The target is a YdhG-like domain-containing protein from Microbacterium: MGTIDDYLTDLDAADRAVIDRVYAIATEEVPDAEQGKGYGMPALVLAGKPLLSVMRAKKHIGVYPFSPEAVAAVAGLLDGHPDISVDKGTIRFQPEHPLPEDAVRALVRARVAQIDAA

The starting design is a 92-residue minibinder: DEPVEKLGGEEALMVLKTAFNIFKDLFENFGEEDLIKFATANKRFLIRFLRANGQSDLADRLAASPEPSRELMQRVIEAAKRAVREAERAAQ

Structure prediction before any mutation:
Amino acid sequence: MGTIDDYLTDLDAADRAVIDRVYAIATEEVPDAEQGKGYGMPALVLAGKPLLSVMRAKKHIGVYPFSPEAVAAVAGLLDGHPDISVDKGTIRFQPEHPLPEDAVRALVRARVAQIDAA
Amino acid sequence: DEPVEKLGGEEALMVLKTAFNIFKDLFENFGEEDLIKFATANKRFLIRFLRANGQSDLADRLAASPEPSRELMQRVIEAAKRAVREAERAAQ
């Protein structure tokens, strides 16, 4: 049983569903990613480096690709979407307005490219 | 977790900068119970961060505590929050 699976078990059903969806899209994009930790957060890990963590914060769902550059690369895809905000290193959304699937894929691809270049 | 030990100087700086941005977001958006979990999982980073930000006495107490009490972790979290805010103001 993995770190993300353990984390999801502790969430209420609504948060679990939207977070699981993001991880499912990411895993589809990066089948080689494994469950692990990044900076103590349950996360997908690729080649020993943290790829993505998605967690319930007090007022939103937080998305952490461990790369401000990856967030910046996809920020334009999120313009105009309700209840989605971008900060350095973080994307925030509400369960009622989940991230577009294409934005999740682009985010993950940007982080993978960074991991591969390193 | 010691990602910095395996890295060169420039990559180690990038890891520390990424960690700082993540912890800043965590301090702003998560409750105390979650912060205690995150801080406990990142004890070594927090010790180094506190020392670098003028909180060496608290860092030493944390380093001497294999299983830190909740009260100690609460003090560590509050000191780290203050250090983050001070570092951001100085960078302006």

The binder's first helix lies across target Tyr39 and Phe66. Binder Val15, Thr18, Ala19 and Ile22 gather around Tyr39, joined by Asn42 from the second helix, while binder Phe30 and Phe38 meet target Met55. Binder Glu11 and Asp25 form salt bridges with target Lys49 and Arg92, respectively.

All structures and outcomes here are computed predictions, with none measured in an experiment. Each candidate mutates the best design so far and is compared with it.

What does E28K+A41S do to the starting design? Computed binding stays about the same, and neither mutation is kept. Position 28, in the first helix, only grazes target Lys58 with either charge. Position 41, in the second, trades a faint contact with target Gly40 for one with Lys37.

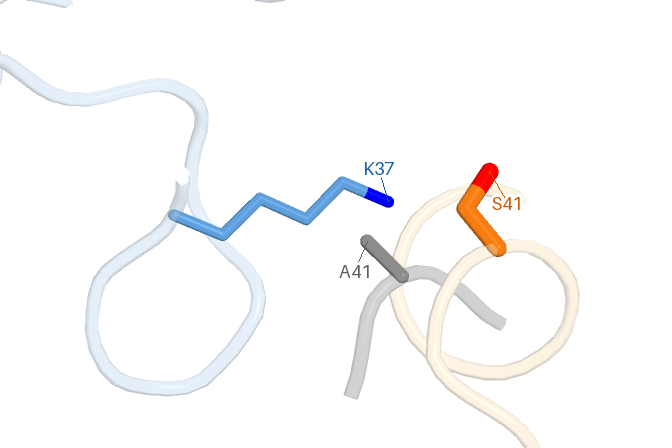
A41S beside target Lys37, with the old binder overlaid on the new pose, the old side chain gray, the new one orange and the target blue. Throughout, dashed lines are the polar contacts of just the one model drawn; the discussion ignores those that don't recur across predictions.

How does A19F+I22W fare? It ranks worse and is dropped. In the first helix, binder Ala19 sits against target Tyr39, and Ile22 against Tyr39 and Phe66. The large aromatic replacements may crowd this patch, but the modelled pose is too uncertain to show their contacts.

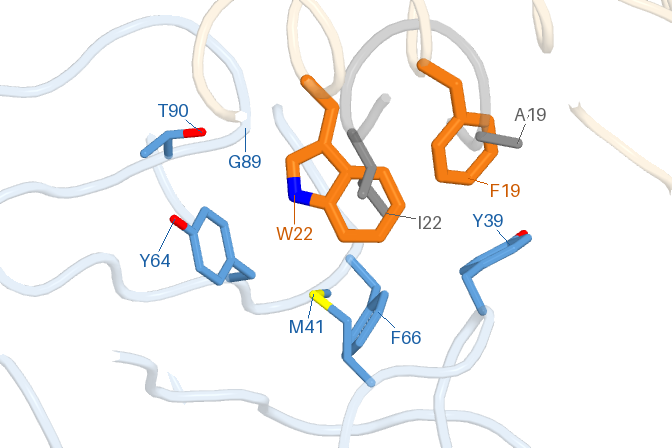
A19F+I22W with target Tyr39, Met41, Tyr64 and Phe66.

What follows from D25E+E28L? Computed binding goes up, and both mutations are carried forward. In the first helix, Glu25 keeps aspartate's links to target Tyr64 and Arg92, adding a hydrogen bond to His60 and contact with Thr90. Binder Asn21 now meets target Lys88, and binder Lys24 pairs with target Asp87. Leu28 still only skims target Lys58, so glutamate's longer reach is a plausible explanation, though it is not tested alone.

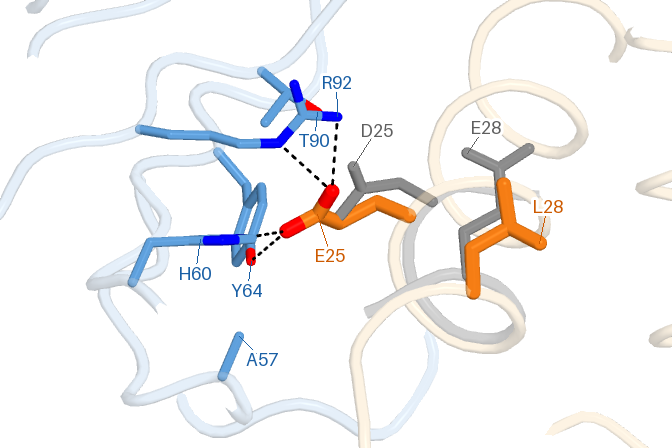
D25E+E28L with target Ala57, His60, Tyr64, Thr90 and Arg92.

Does S69N make a difference? The ranking is essentially unchanged, so Ser69 stays. Neither side chain at this binder loop position makes lasting contact with the target.

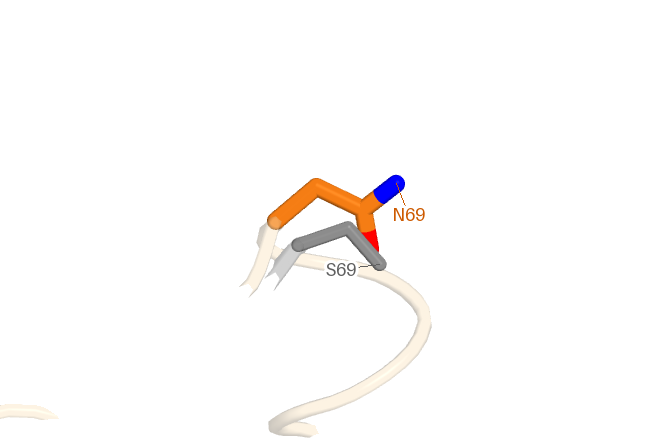
S69N, with no target residue near enough to draw.

What is the effect of G31D+N42L? The predicted effect is positive, and the pair is kept. In a binder loop, Asp31 rests against target Lys58, which glycine hardly reached. Leu42 gives up a hydrogen bond to the backbone of target Tyr39 but stays against that residue, a reasonable place for a nonpolar side chain. Binder Glu2 also gains contacts with target Lys37, Gly38 and the Tyr39 backbone, while the recent contacts with target Asp87, Lys88 and Thr90 lapse. The credit cannot be divided between the mutations.

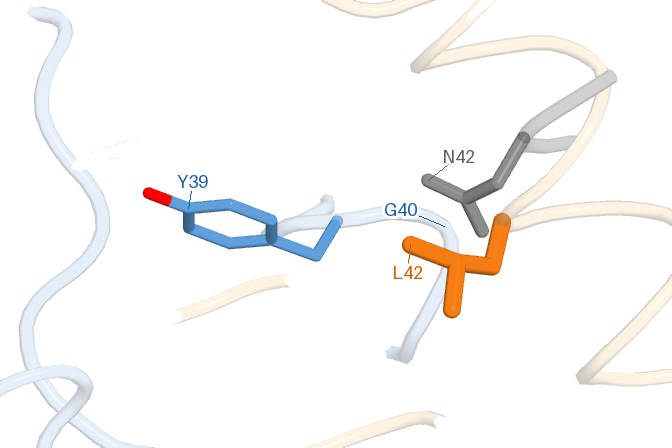
N42L with target Tyr39 and Gly40.

What happens when K24E reverses a charge in the first helix? It is expected to enhance affinity and joins the best design so far. Binder Lys24 had no stable partner at this stage, whereas Glu24 forms a salt bridge with target Lys88, so matching charges probably explain the gain. Binder Glu2, Lys17 and Asn21 also settle against target Tyr39, Pro68 and Lys88, respectively.

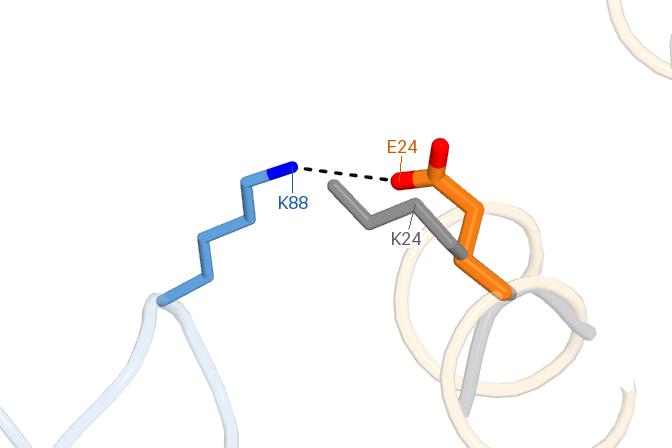
K24E with target Lys88.

How does E2H+L7D compare? It scores far below the best design so far and is discarded. Binder Glu2, in the N-terminal loop, lies along target Lys37, Gly38 and Tyr39 and hydrogen-bonds to the backbone of Tyr39 and Gly40. His2 holds none of these contacts, and loop position 7 has no steady partner before or after. Binder Val15 also leaves target Tyr39, and binder Lys17 leaves target Pro68.

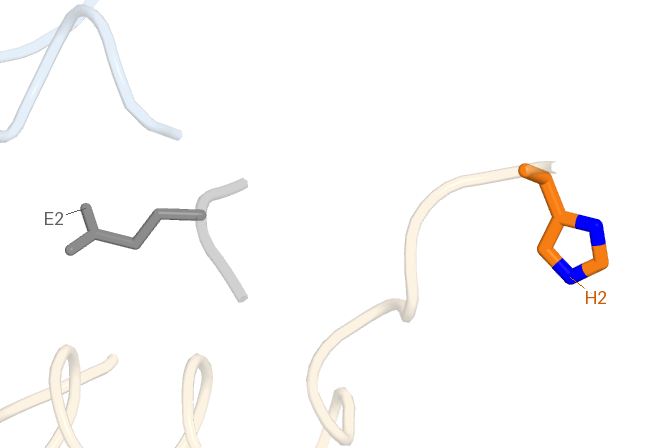
E2H, with the old binder overlaid and no target residue in drawing range.

And E2K+F45I? Computed binding goes down sharply, so neither is retained. In the second helix, Ile45 touches target Tyr39 as phenylalanine did, but Lys2 loses the grip that Glu2 had. A positive side chain is plausibly a poor match for target Lys37 and the nearby backbone amides.

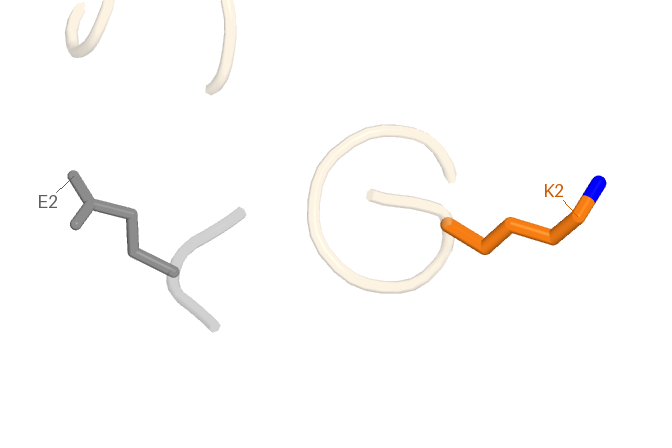
E2K, with the old binder superimposed and no target residue close enough to show.

Where does E2I+A19D land? It ranks far worse and is set aside. Ile2 makes no stable contact, and Asp19 only brushes target Tyr39, perhaps because a charge suits that aromatic surface poorly. Binder Glu11 also loses its salt bridge to target Lys49, and binder Val15 and Lys17 lose contacts.

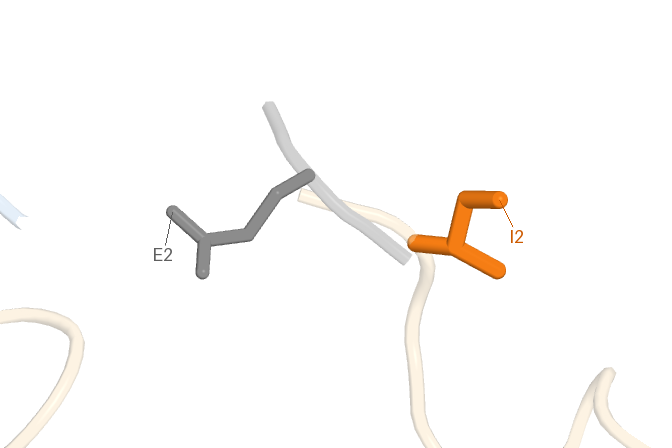
E2I, with the old binder overlaid and no target residue near enough to appear.

What does A19V+E25Q bring? The predicted effect is strongly negative, and the pair is dropped. Val19 still meets target Tyr39. Neutral Gln25 hydrogen-bonds to target Asp87 and Arg92, but gives up the Arg92 salt bridge and the bonds to His60 and Tyr64. Binder Glu11 and Thr18 lose contacts too. The missing charge may matter, although valine's bulk could share the blame.

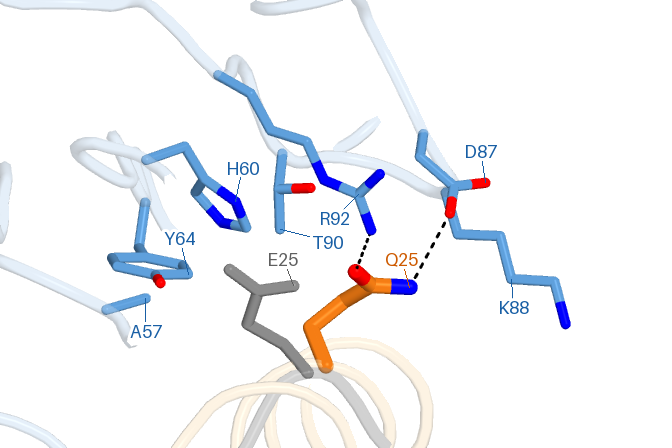
E25Q with target His60, Tyr64, Asp87, Thr90 and Arg92.

What if F38Y adds a hydroxyl in the second helix? This candidate is expected to reduce affinity greatly and is not kept. Tyr38 retains phenylalanine's contacts with target Tyr7, Pro42 and Met55 and adds Met41. However, binder Glu2 loses contact with target Lys37 and Gly38, along with its bond to the Tyr39 backbone. The cost may therefore arise away from the mutation.

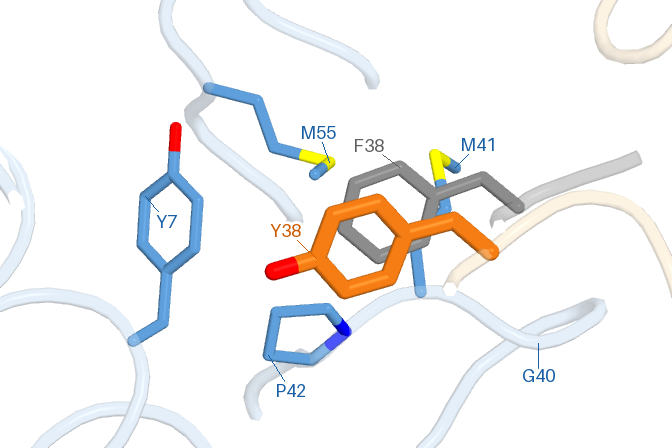
F38Y with target Tyr7, Gly40, Met41, Pro42 and Met55.

How does the N-terminal loop respond to E2Y+P3H? Computed binding falls steeply, and the loop stays as it was. Tyr2 holds none of glutamate's contacts, and His3 loses proline's slight touch on target Gly48. Binder Ala41 and Phe45 also part from target Gly40 and Tyr39, suggesting a wider loosening along that target loop.

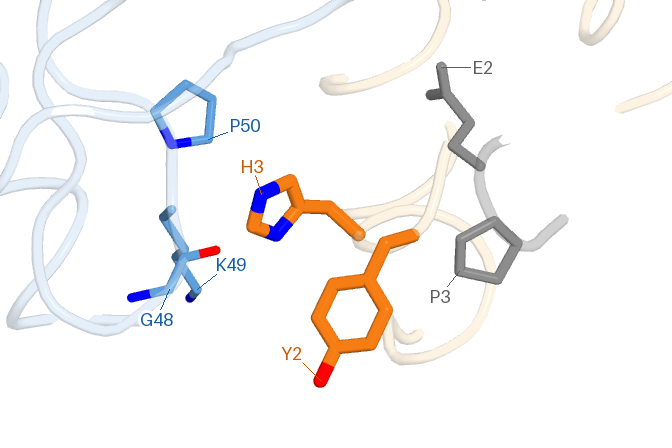
E2Y+P3H with target Gly48, Lys49 and Pro50, the old binder overlaid.

What comes of K17E+F38Y? It scores above the best design so far and takes its place. In the first helix, Glu17 touches target Pro68 as lysine did. Tyr38 sits against target Met41, Pro42 and Met55, leaving Tyr7, and this time binder Glu2 keeps its contacts. Only K17E separates this candidate from F38Y alone, so it makes the difference when Tyr38 is present, though its own contacts do not explain why.

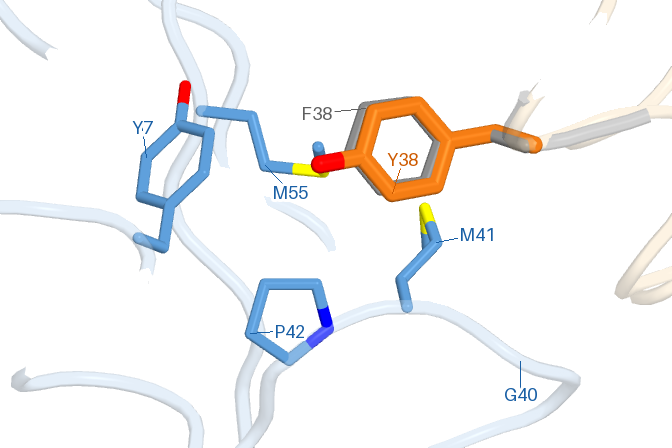
F38Y in the paired candidate, with target Tyr7, Gly40, Met41, Pro42 and Met55.

What does F30I do in the loop after the first helix? It ranks much worse, so Phe30 stays. The ring spans target Met55, Arg56, Ala57 and Tyr64, while isoleucine finds no steady partner. The shorter, branched side chain apparently cannot cover the same surface. Binder Met14, Tyr38 and Leu42 also lose their respective contacts with target Gln114, Met41 and Tyr39.

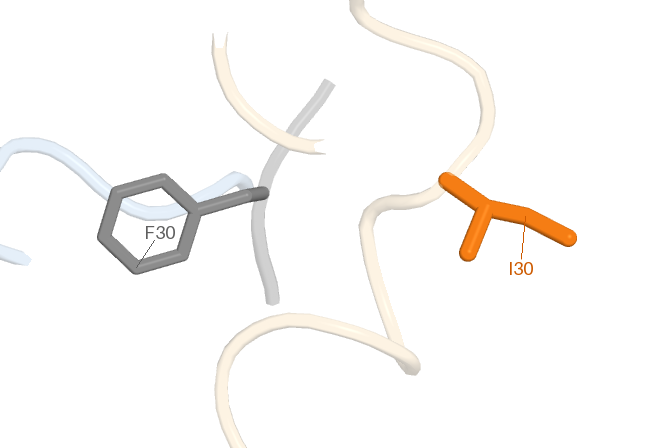
F30I, with the old binder overlaid and no target residue within drawing distance.

How does E2V+A41V perform? Its predicted effect is strongly negative, and it is discarded. Val41 lies against target Gly40 as alanine did, but Val2 merely grazes target Tyr39. Valine's side chain cannot make glutamate's hydrogen bonds, a likely contributor to the drop.

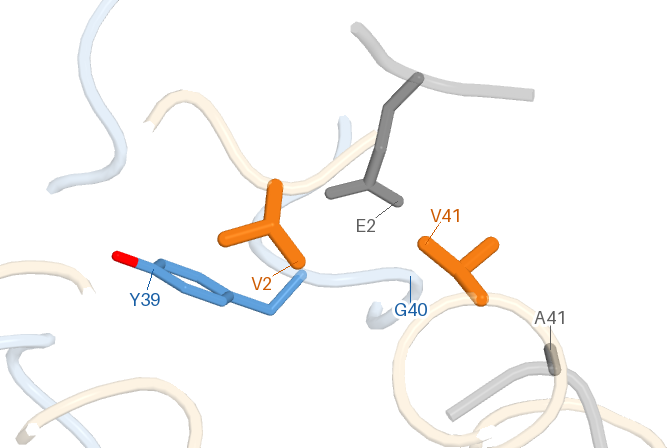
E2V+A41V with target Tyr39 and Gly40, the old binder superimposed.

What about P3A+A19V? It scores far below the best design so far and goes no further. Ala3 loses a marginal contact with target Gly48, Val19 remains on target Tyr39, and binder Met14 leaves target Gln114. These modest changes do not explain so large a fall.

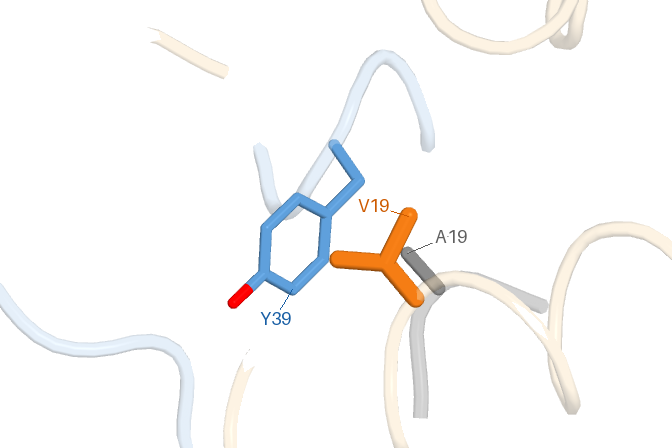
A19V with target Tyr39.

Which way does E2I+L42Y move the prediction? Computed binding goes far down, and neither mutation is adopted. Tyr42 stays against target Tyr39 and adds a hydrogen bond to its backbone. Ile2 also touches Tyr39 but lacks glutamate's bonds to the target backbone, and binder Met14 and Tyr38 lose contacts. The new bond seems unable to offset these losses.

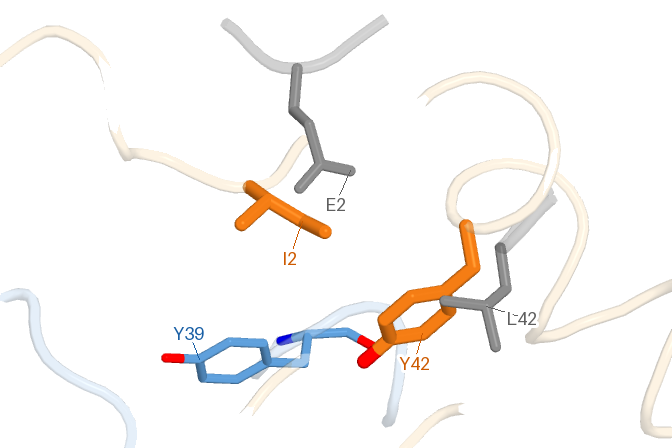
E2I+L42Y with target Tyr39, the old binder overlaid.

What results from A19Q+I22A? The pair is expected to reduce affinity and is left out. Gln19 still meets target Tyr39. Ile22 had contacted target Tyr39, Met41 and Phe66, whereas Ala22 scarcely reaches Met41, probably leaving this hydrophobic patch underfilled. Binder Leu42 also slips off target Tyr39.

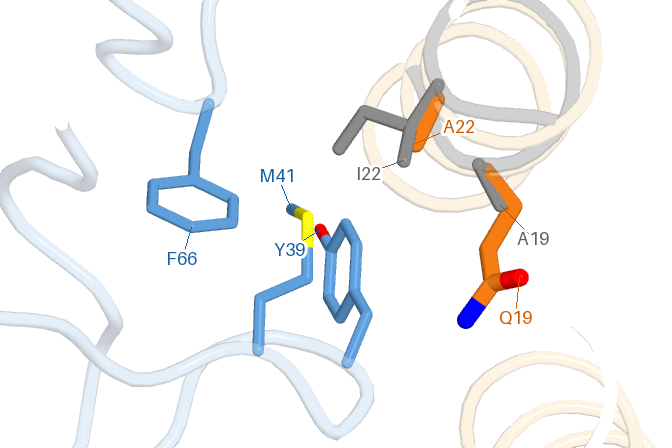
A19Q+I22A with target Tyr39, Met41 and Phe66.

How does E17K+A41G rank? It ranks far worse, so Glu17 and Ala41 remain. The restored Lys17 has no lasting contact with target Pro68. Gly41 only skims target Tyr39 and Gly40, where alanine sat against Gly40, and binder Glu2 and Met14 lose some contact. Either the charge reversal or glycine's tendency to destabilize helices could contribute.

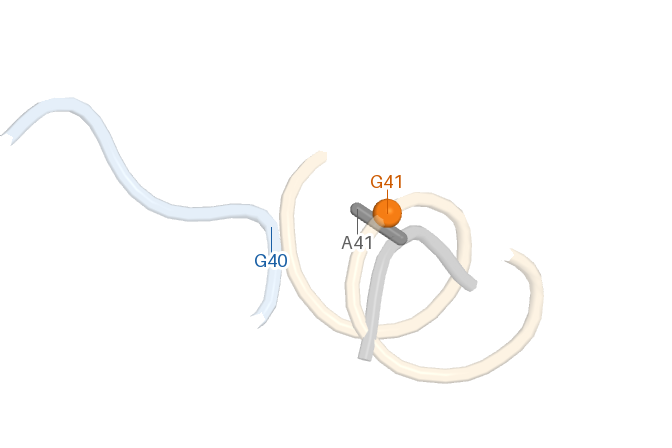
A41G with target Gly40.

The best design overall carries K17E+K24E+D25E+E28L+G31D+F38Y+N42L. It ranks far better than the start, and its interface is predicted with confidence.

Its sequence is: DEPVEKLGGEEALMVLETAFNIFEELFLNFDEEDLIKYATALKRFLIRFLRANGQSDLADRLAASPEPSRELMQRVIEAAKRAVREAERAAQ

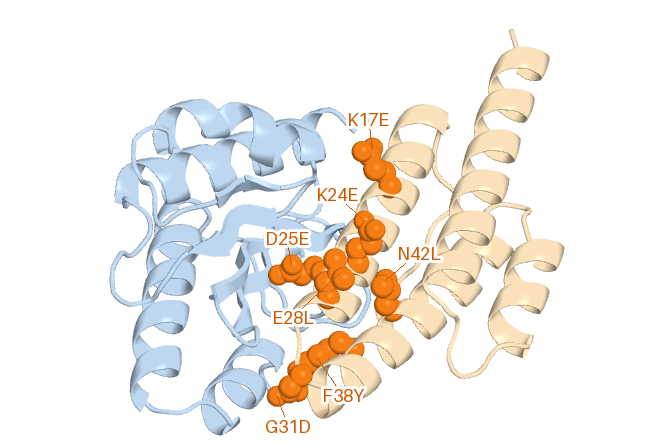
The whole final complex, with the target pale blue, the binder pale orange and side chains that differ from the start as orange spheres.

For this target, the predictions favor a binder that surrounds target Tyr39 with mostly nonpolar side chains, here Val15, Thr18, Ala19, Ile22, Leu42 and Phe45. They favor a small residue at binder position 19 and a medium-sized hydrophobic one at 22, although neither is changed alone. An aromatic ring at binder position 30 covers target Met55 through Ala57 and Tyr64. Another at 38 meets target Pro42 and Met55, with tyrosine favored only alongside binder Glu17.

Around this core, the predictions favor acidic side chains: binder Glu2 at the backbone of target Tyr39 and Gly40, Glu24 opposite target Lys88, and Glu25 among target His60, Tyr64 and Arg92. Every candidate that replaces Glu2 ranks far worse, a consistent pattern even though each carries another mutation. The changes to avoid, by these predictions, are removing those acids, enlarging Ala19, greatly resizing Ile22 and giving up the ring of Phe30.